# A nanobody against dynein light chain

The target is dynein light chain from Plagiorchiida: MTEGKPSVKSSDMPDDMREEVLKIAVDALKNSDVEKDIAGGLKESLDQKYGPNWHCVVGKHFGSKVSHEAGTFLFFYIGNRAFQVYKFG

The starting nanobody, numbered sequentially rather than by an antibody scheme: QVQLVESGGGLVQPGGSLRLSCAASGFTFSKAYFNWYRQVPGQGLEWVTSIGRKGSTLYADSVKGRFTVSRDNPKSTVSLQMNSLKPEDTGVYYCMALLLTSTITEHWGQGTQVTVSS

This is the structural model for those sequences.
Amino acid sequence: MTEGKPSVKSSDMPDDMREEVLKIAVDALKNSDVEKDIAGGLKESLDQKYGPNWHCVVGKHFGSKVSHEAGTFLFFYIGNRAFQVYKFG
Amino acid sequence: QVQLVESGGGLVQPGGSLRLSCAASGFTFSKAYFNWYRQVPGQGLEWVTSIGRKGSTLYADSVKGRFTVSRDNPKSTVSLQMNSLKPEDTGVYYCMALLLTSTITEHWGQGTQVTVSS
Repeated sequence: MTEGKPSVKSSDMPDDMREEVLKIAVDALKNSDVEKDIAGGLKESLDQKYGPNWHCVVGKHFGSKVSHEAGTFLFFYIGNRAFQVYKFG
Repeated sequence: QVQLVESGGGLVQPGGSLRLSCAASGFTFSKAYFNWYRQVPGQGLEWVTSIGRKGSTLYADSVKGRFTVSRDNPKSTVSLQMNSLKPEDTGVYYCMALLLTSTITEHWGQGTQVTVSS
């Protein structure tokens, strides 16, 4: 199956952190089709690994504008779903 | 049996420096995420910094530019270099390891006291 390969559109994350987040997101999609649950799982994993105040949005079509801590932003697609991840707070 | 032992705390004047160490044993060090937290008297536990398995770091805004976290996988040690210390940095500093085995577990050290006072 090829639908699970992430396509990064925008990021200021270090390469190793970015690769970890993408892997977590791919795994989250295996566990649920409900976008809220996917986002929740990804946020909880990041909070445990990298400290609190991570935010995740998962959906098919959205516009967004956010403030974020430097080095924590990642926007990517897996299949037809967009993922926005960042730390702020 | 997982163990984390913090050391390097002490009394220091404002503007001074300390280097904390967290010695880890009982697990595969290179596969763990590490965090430093601090307990400030009369306040809750505050996240200070994280270091990922491949060395990416994040810092709380209150310590950015003053603190540097590092890990030495061969020596199974995480270090926290604290420069330009302020009285607000006073607290008990804890090392936490997040292990991703068959279950996800947090392991905490006993803490080391840092006191910044004139």

Every structure and binding outcome here is a computed prediction, and none has been measured.

## Around CDR1 and CDR2

We begin with the starting design as the template, the best design so far, and make Y33I/S50K/Y59S. This variant is expected to be a much weaker binder. In the template, Tyr33 hydrogen-bonds to target Glu20 and rests against target Lys49 and Tyr50, while binder Ser50 hydrogen-bonds to the backbone of target Gly51. Binder Tyr59 only grazes the target. Isoleucine lacks the hydroxyl and lysine may crowd the serine's place, but with no reliable pose we cannot separate the three substitutions.

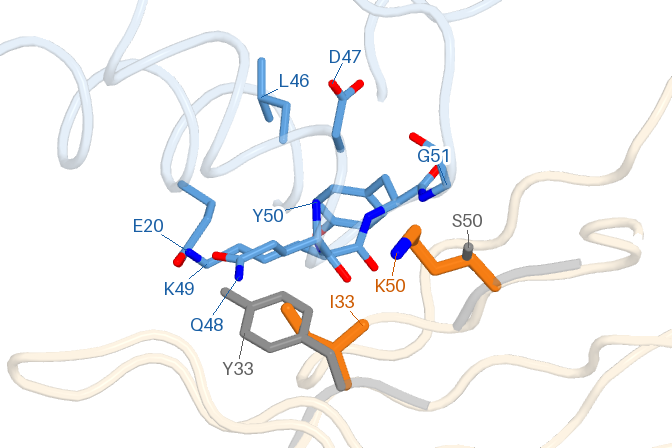
S50K and Y33I overlaid on the template's pose near target Glu20, Lys49, Tyr50 and Gly51, with old side chains gray, new ones orange and target residues blue. Throughout, dashed lines are the polar contacts of just the one model drawn; the discussion ignores those that don't recur across predictions.

K54H, in CDR2, is predicted to impair binding severely. Binder Lys54 lies against target Asp16, and with histidine there the complex has no dependable arrangement. A shorter, mostly neutral side chain may suit this acidic spot poorly.

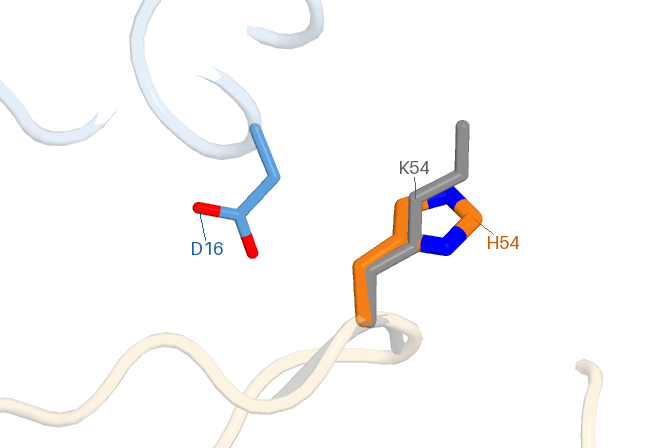
K54H overlaid on the template's pose beside target Asp16.

For G52W, the predicted effect is strongly negative. Binder Gly52 just brushes target Tyr50, and the variant finds no convincing pose. Tryptophan may simply not fit, or the loop may need glycine's backbone freedom.

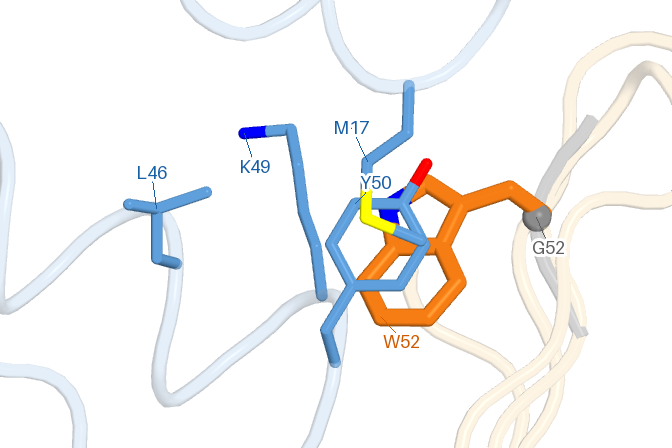
G52W overlaid on the template's pose near target Met17, Lys49 and Tyr50.

S56W/L58A is predicted to be very harmful. Binder Ser56 hydrogen-bonds to target Asp16 through both backbone and side chain, and binder Leu58 sits against target Met17, Tyr50, Trp54 and Lys87. The variant's placement is uncertain. Either adding bulk at the serine or stripping away the leucine's nonpolar surface could be responsible.

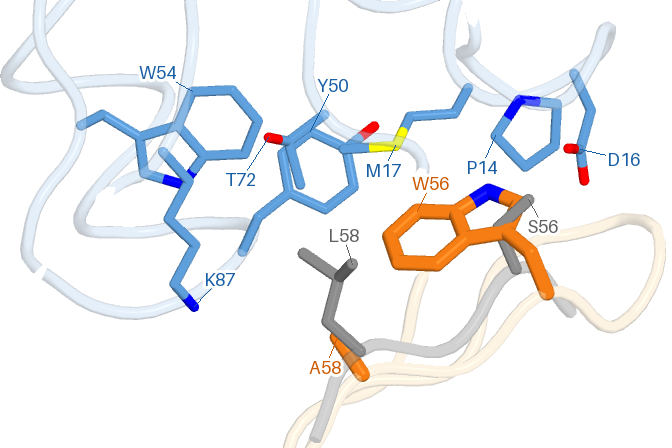
S56W and L58A with target Asp16, Met17, Tyr50, Trp54 and Lys87.

With N35L/S56K/L98N, we expect a far weaker binder. Asn35 of CDR1 lightly touches target residues 48 to 51, and Leu98 of CDR3 leans on target Gln48 and Lys49. The variant shortens that leucine into a polar residue and gives up the Ser56 hydroxyl. No trustworthy pose remains to show which matters most.

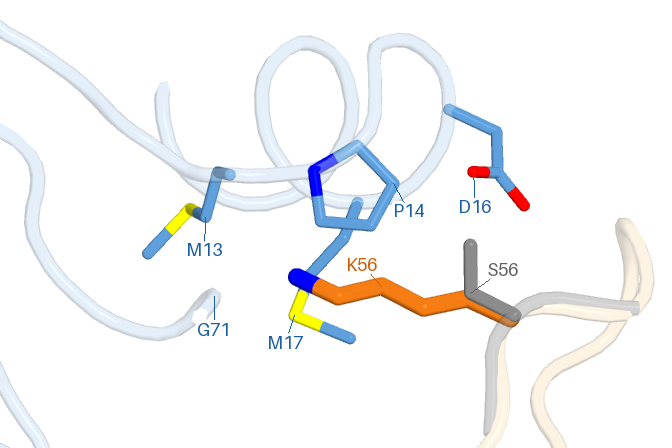
S56K overlaid on the template's pose near target Pro14, Asp16 and Met17.

R53Y/L98Q is also predicted to impair binding greatly. Binder Arg53 forms a salt bridge with target Glu20, which tyrosine cannot make, and glutamine puts an amide where Leu98 offers hydrocarbon. The variant cannot be placed with confidence, and either change may be the cause.

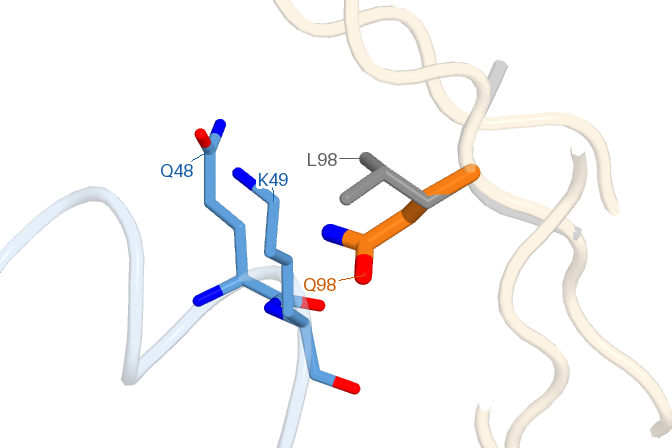
L98Q overlaid on the template's pose beside target Gln48 and Lys49.

## CDR3 and the target's helices

T101Y/T103D/E106Q is expected to be a much stronger binder. None of the three original CDR3 residues holds a steady contact. Now binder Tyr101 lies against target Lys23 and Asp27, hydrogen-bonds to Asp27, and uses its backbone to bond to target Lys49. Binder Gln106 hydrogen-bonds to target Gln48, while Asp103 only skims target Lys49. Engaging more of CDR3 plausibly explains the gain, though no single substitution can take the credit. This variant becomes the template.

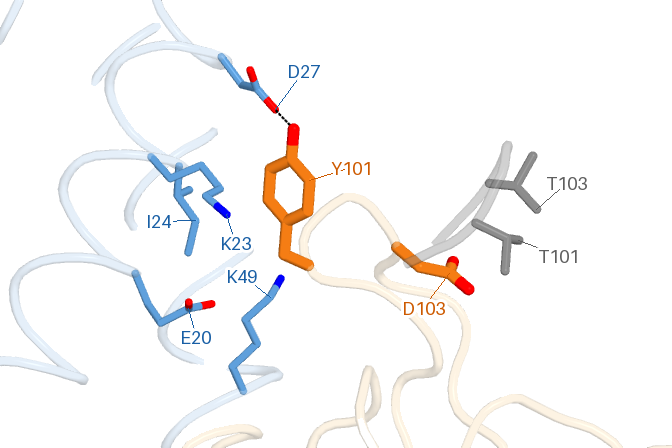
T101Y and T103D near target Lys23, Ile24, Asp27 and Lys49, with the old binder overlaid on the new pose.

Next, L100S is predicted to improve binding. Leucine and serine alike make only glancing contact with target Lys49, so local contacts do not explain the result. Elsewhere, binder Leu58 gains contact with target Lys87. Perhaps a small polar residue suits this loop position better. We carry Ser100 into the template.

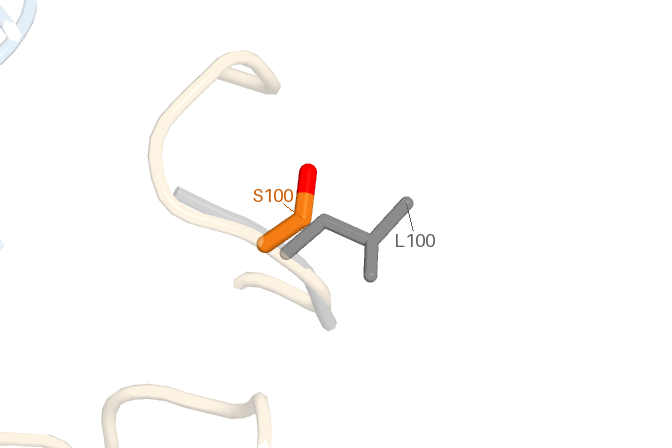
L100S, with no target residue close enough to be drawn.

## Across the CDR2 and CDR3 contacts

G55N is predicted to be harmless, but no help. Binder Gly55 grazes target Asp16, and asparagine makes no lasting contact. Neighboring Ser56 trades its backbone bond to target Asp16 for a bond to the backbone of target Met17, apparently an even exchange. The template keeps glycine.

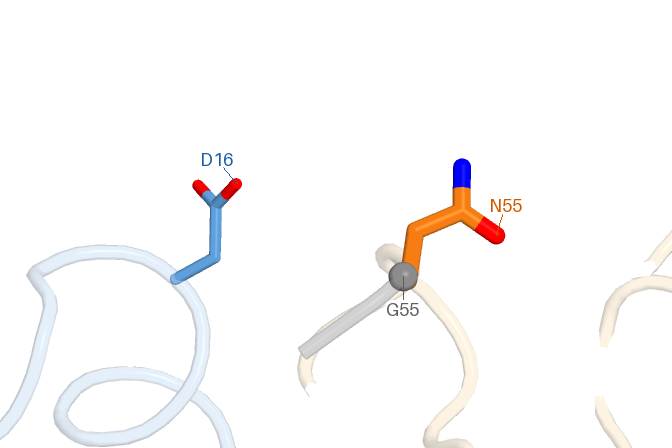
G55N beside target Asp16.

The predicted effect of N35A/L58D is sharply negative. In the current template, binder Asn35 hydrogen-bonds to the backbone of target Gln48 and Lys49, and binder Leu58 covers target Met17, Tyr50 and Lys87. Alanine cannot make those side-chain bonds, and aspartate brings charge to a largely nonpolar patch. Both are plausible costs, and the variant has no reliable pose.

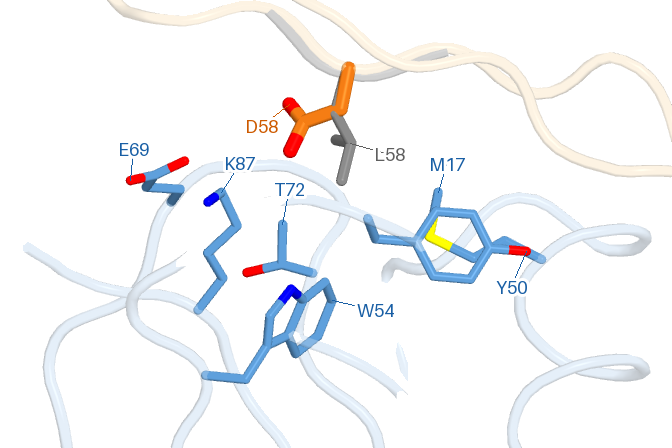
L58D overlaid on the template's pose near target Met17, Tyr50, Trp54 and Lys87.

L98K, on its own, is expected to give a much weaker binder. Binder Leu98 rests on target Gln48 and Lys49, whereas the lysine forms a salt bridge with target Glu44 in a different pose. A positive charge may be unwelcome beside target Lys49. Notice that a new salt bridge need not make up for losing the original fit.

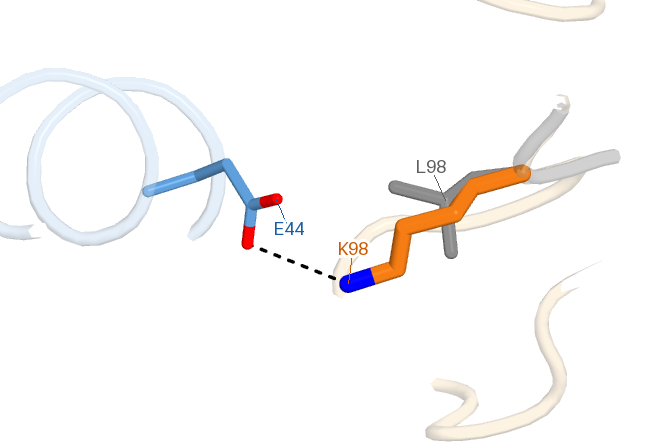
L98K with target Glu44, the old binder overlaid on the new pose.

L58I/S100N is predicted to leave binding about the same. Binder Ile58 keeps contact with target Tyr50 and Lys87 but loses Met17, and Asn100, like serine, scarcely reaches target Lys49. Binder Asn35 also drops its bond to the backbone of that lysine. Staying hydrophobic at position 58 seems to preserve enough packing. The template is unchanged.

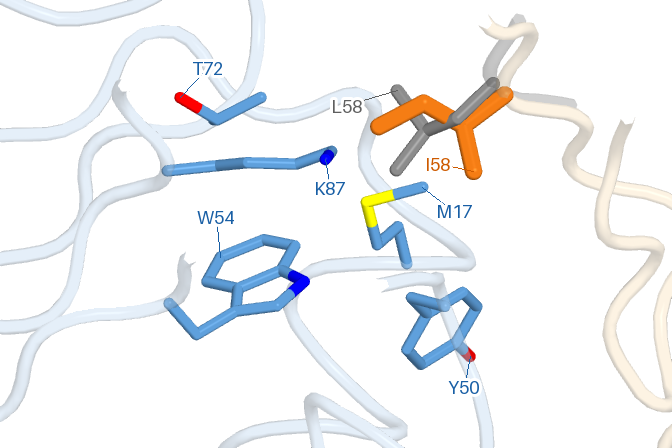
L58I near target Met17, Tyr50, Trp54 and Lys87.

For K54R, the predicted effect is neutral. Binder Lys54 here touches target Asp16 and forms a salt bridge with target Glu19. Arginine gives up that bridge and lies against target Asp16 and Glu20. Together with the histidine result on the earlier template, this suggests that a long positive side chain matters more than one particular pairing. We keep lysine.

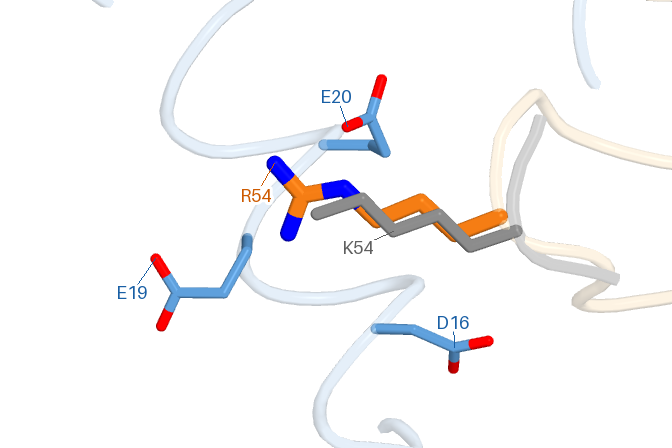
K54R with target Asp16, Glu19 and Glu20.

R53H/L98H is predicted to be highly harmful. Binder His53 replaces the salt bridge to target Glu20 with a hydrogen bond. His98 still meets target Gln48 and Lys49, and adds a bond to the Gln48 backbone. However, binder Asn35 and Ser50 lose their bonds to the backbone of target Gln48 and Gly51, respectively. The pair may unsettle the center of the interface.

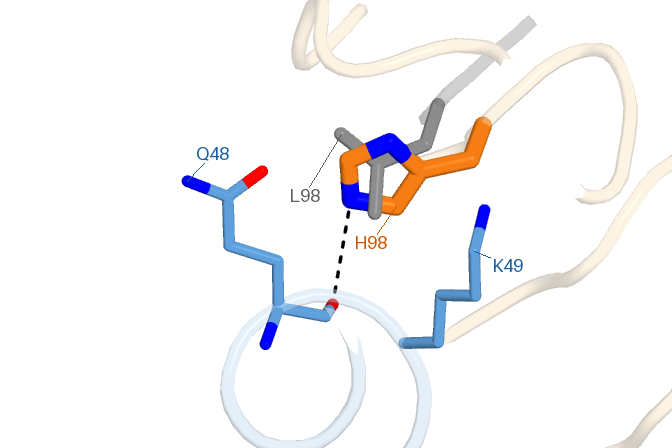
L98H against target Gln48 and Lys49.

S50A/R53S/S56P is expected to bind about as well as the template, which we retain. Binder Ala50 still touches target Tyr50 but loses the bond to Gly51. Binder Ser53 hydrogen-bonds to target Glu20, giving up the salt bridge while removing a positive charge near target Lys23. Binder Pro56 rests on target Asp16 and Met17 without serine's hydrogen bonds. These polar contacts look dispensable in this combination, which casts suspicion on position 98 in the two variants that changed it along with Arg53.

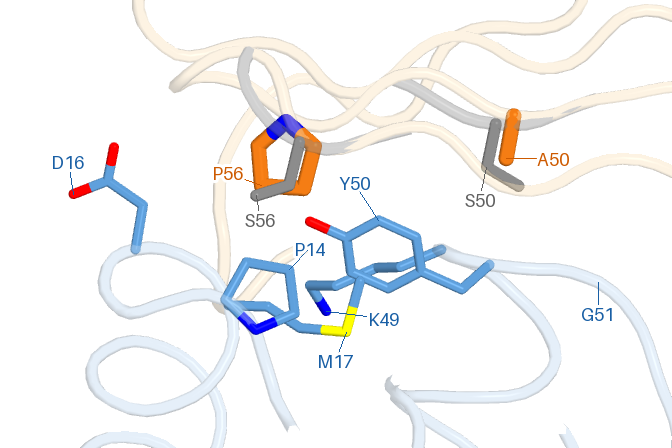
S56P and S50A near target Asp16, Met17, Tyr50 and Gly51.

Y101I/Q106E is predicted to be helpful. Binder Ile101 loses tyrosine's contact with target Asp27 but keeps the packing on target Lys23 and Ile24 and the backbone bond to Lys49. Glu106, the starting residue restored, still hydrogen-bonds to target Gln48, and the backbone of binder Ile104 now does too. Meanwhile, binder Ser56 swaps its bonds to target Asp16 for one to the Met17 backbone. A compact hydrophobe may let CDR3 settle better, though the two substitutions are not separated. This variant is our new template.

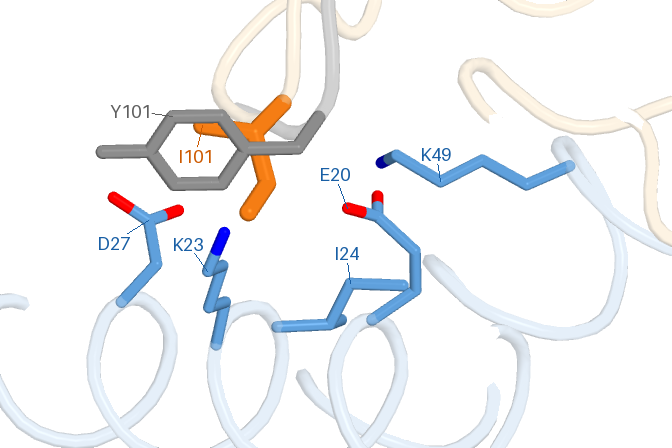
Y101I near target Lys23, Ile24, Asp27 and Lys49.

## Around target Met17, Gln48 and Tyr50

S50R/S56A/M96Q is predicted to impair binding drastically. Binder Ser50 now hydrogen-bonds to the backbone of target Lys49 and Gly51, Ser56 bonds to that of target Met17, and binder Met96 merely brushes target Gln48. The variant has no credible pose. Crowding at binder position 50 would fit the earlier lysine and alanine variants, but each of these includes other substitutions.

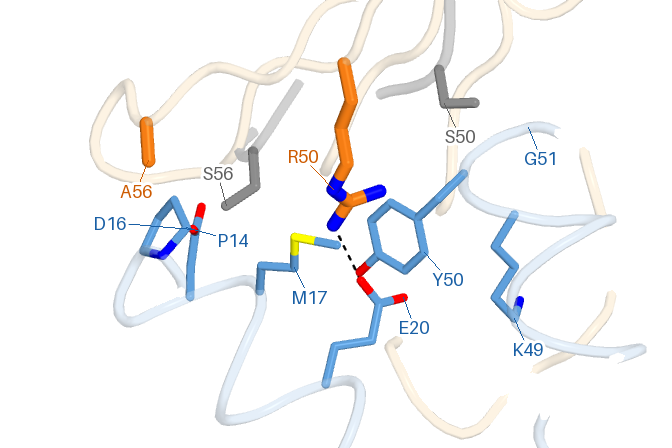
S50R and S56A overlaid on the template's pose near target Met17, Lys49, Tyr50 and Gly51.

With S56Y/S102N, the expectation is a weaker binder. Binder Tyr56 still touches target Met17 but loses the bond to its backbone, and binder Leu58 loses contact with that methionine. In CDR3, Ser102 hydrogen-bonds to target Asp27, which Asn102 hardly reaches. Either larger side chain might disturb a fit that serine makes easily.

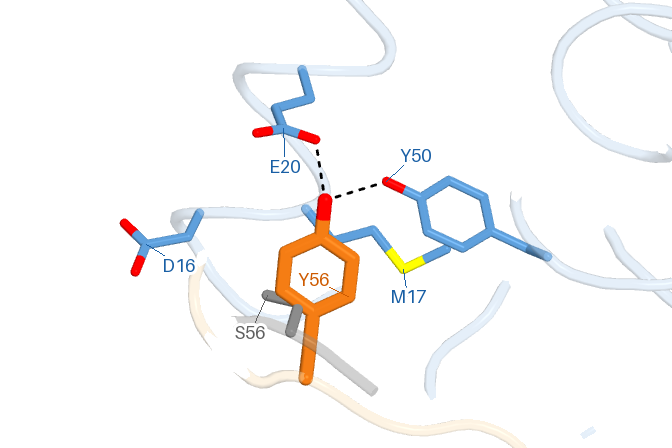
S56Y near target Asp16, Met17, Glu20 and Tyr50.

S56D/L98I/I104L is predicted to be harmless, with no gain over the template. Binder Asp56 touches target Asp16 and Met17 and hydrogen-bonds to target Tyr50. Ile98 preserves leucine's packing on target Gln48 and Lys49. Binder Leu104 exchanges the backbone bond to target Gln48 for packing on target Glu44, Ser45 and Gln48, and binder Ser50 loses its bond to target Lys49. The gains and losses seem to balance, so the template stands.

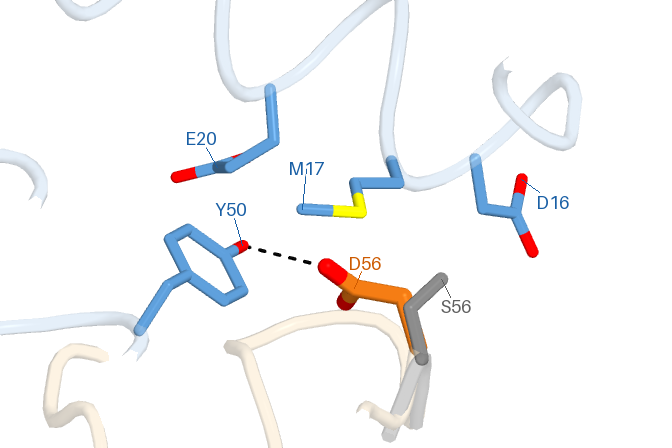
S56D near target Asp16, Met17, Glu20 and Tyr50.

## What this target wants

The best design overall is the template that emerges from Y101I/Q106E. It differs from the start by L100S/T101I/T103D and is expected to be a much stronger binder, with a confidently modelled interface.

Its sequence is: QVQLVESGGGLVQPGGSLRLSCAASGFTFSKAYFNWYRQVPGQGLEWVTSIGRKGSTLYADSVKGRFTVSRDNPKSTVSLQMNSLKPEDTGVYYCMALLSISDITEHWGQGTQVTVSS

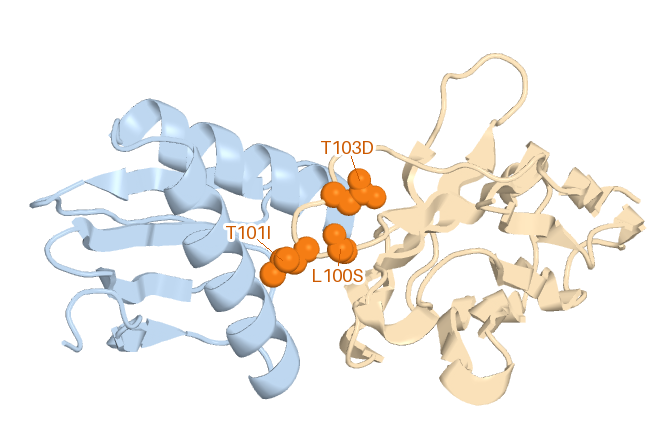
The whole final complex, with the target pale blue, the binder pale orange and side chains that differ from the start as orange spheres.

The predictions favor a binder that covers the target from Gln48 to Pro52. Binder Tyr33, Asn35, framework Trp47, Ser50 and Leu98 do this through packing and hydrogen bonds, several to the target's backbone. Binder Leu58 adds a nonpolar contact with target Met17, Tyr50 and Trp54. Positions 58 and 98 appear to want leucine or isoleucine, and the clearest single warning is against lysine at 98. The case for Tyr33 and Asn35 rests on combined substitutions, and Trp47 is never varied.

In CDR2, the predictions favor small residues at 50 and 52, a compact one such as serine, proline or aspartate at 56, and lysine or arginine at 54, facing the target's acidic helix. Arg53 pairs with target Glu20, though serine is tolerated there in one combination.

The predicted gains all come from CDR3. They favor a small polar residue at 100 and a hydrophobic one at 101 that reaches target Lys23 and Ile24. In the best design, binder Ser102 also bonds to target Asp27, and Ile104 and Glu106 to target Gln48. The predictions argue for extending this loop's contacts while avoiding bulk at binder positions 50, 52 and 56, histidine at 54, and polar replacements for the leucines at 58 and 98.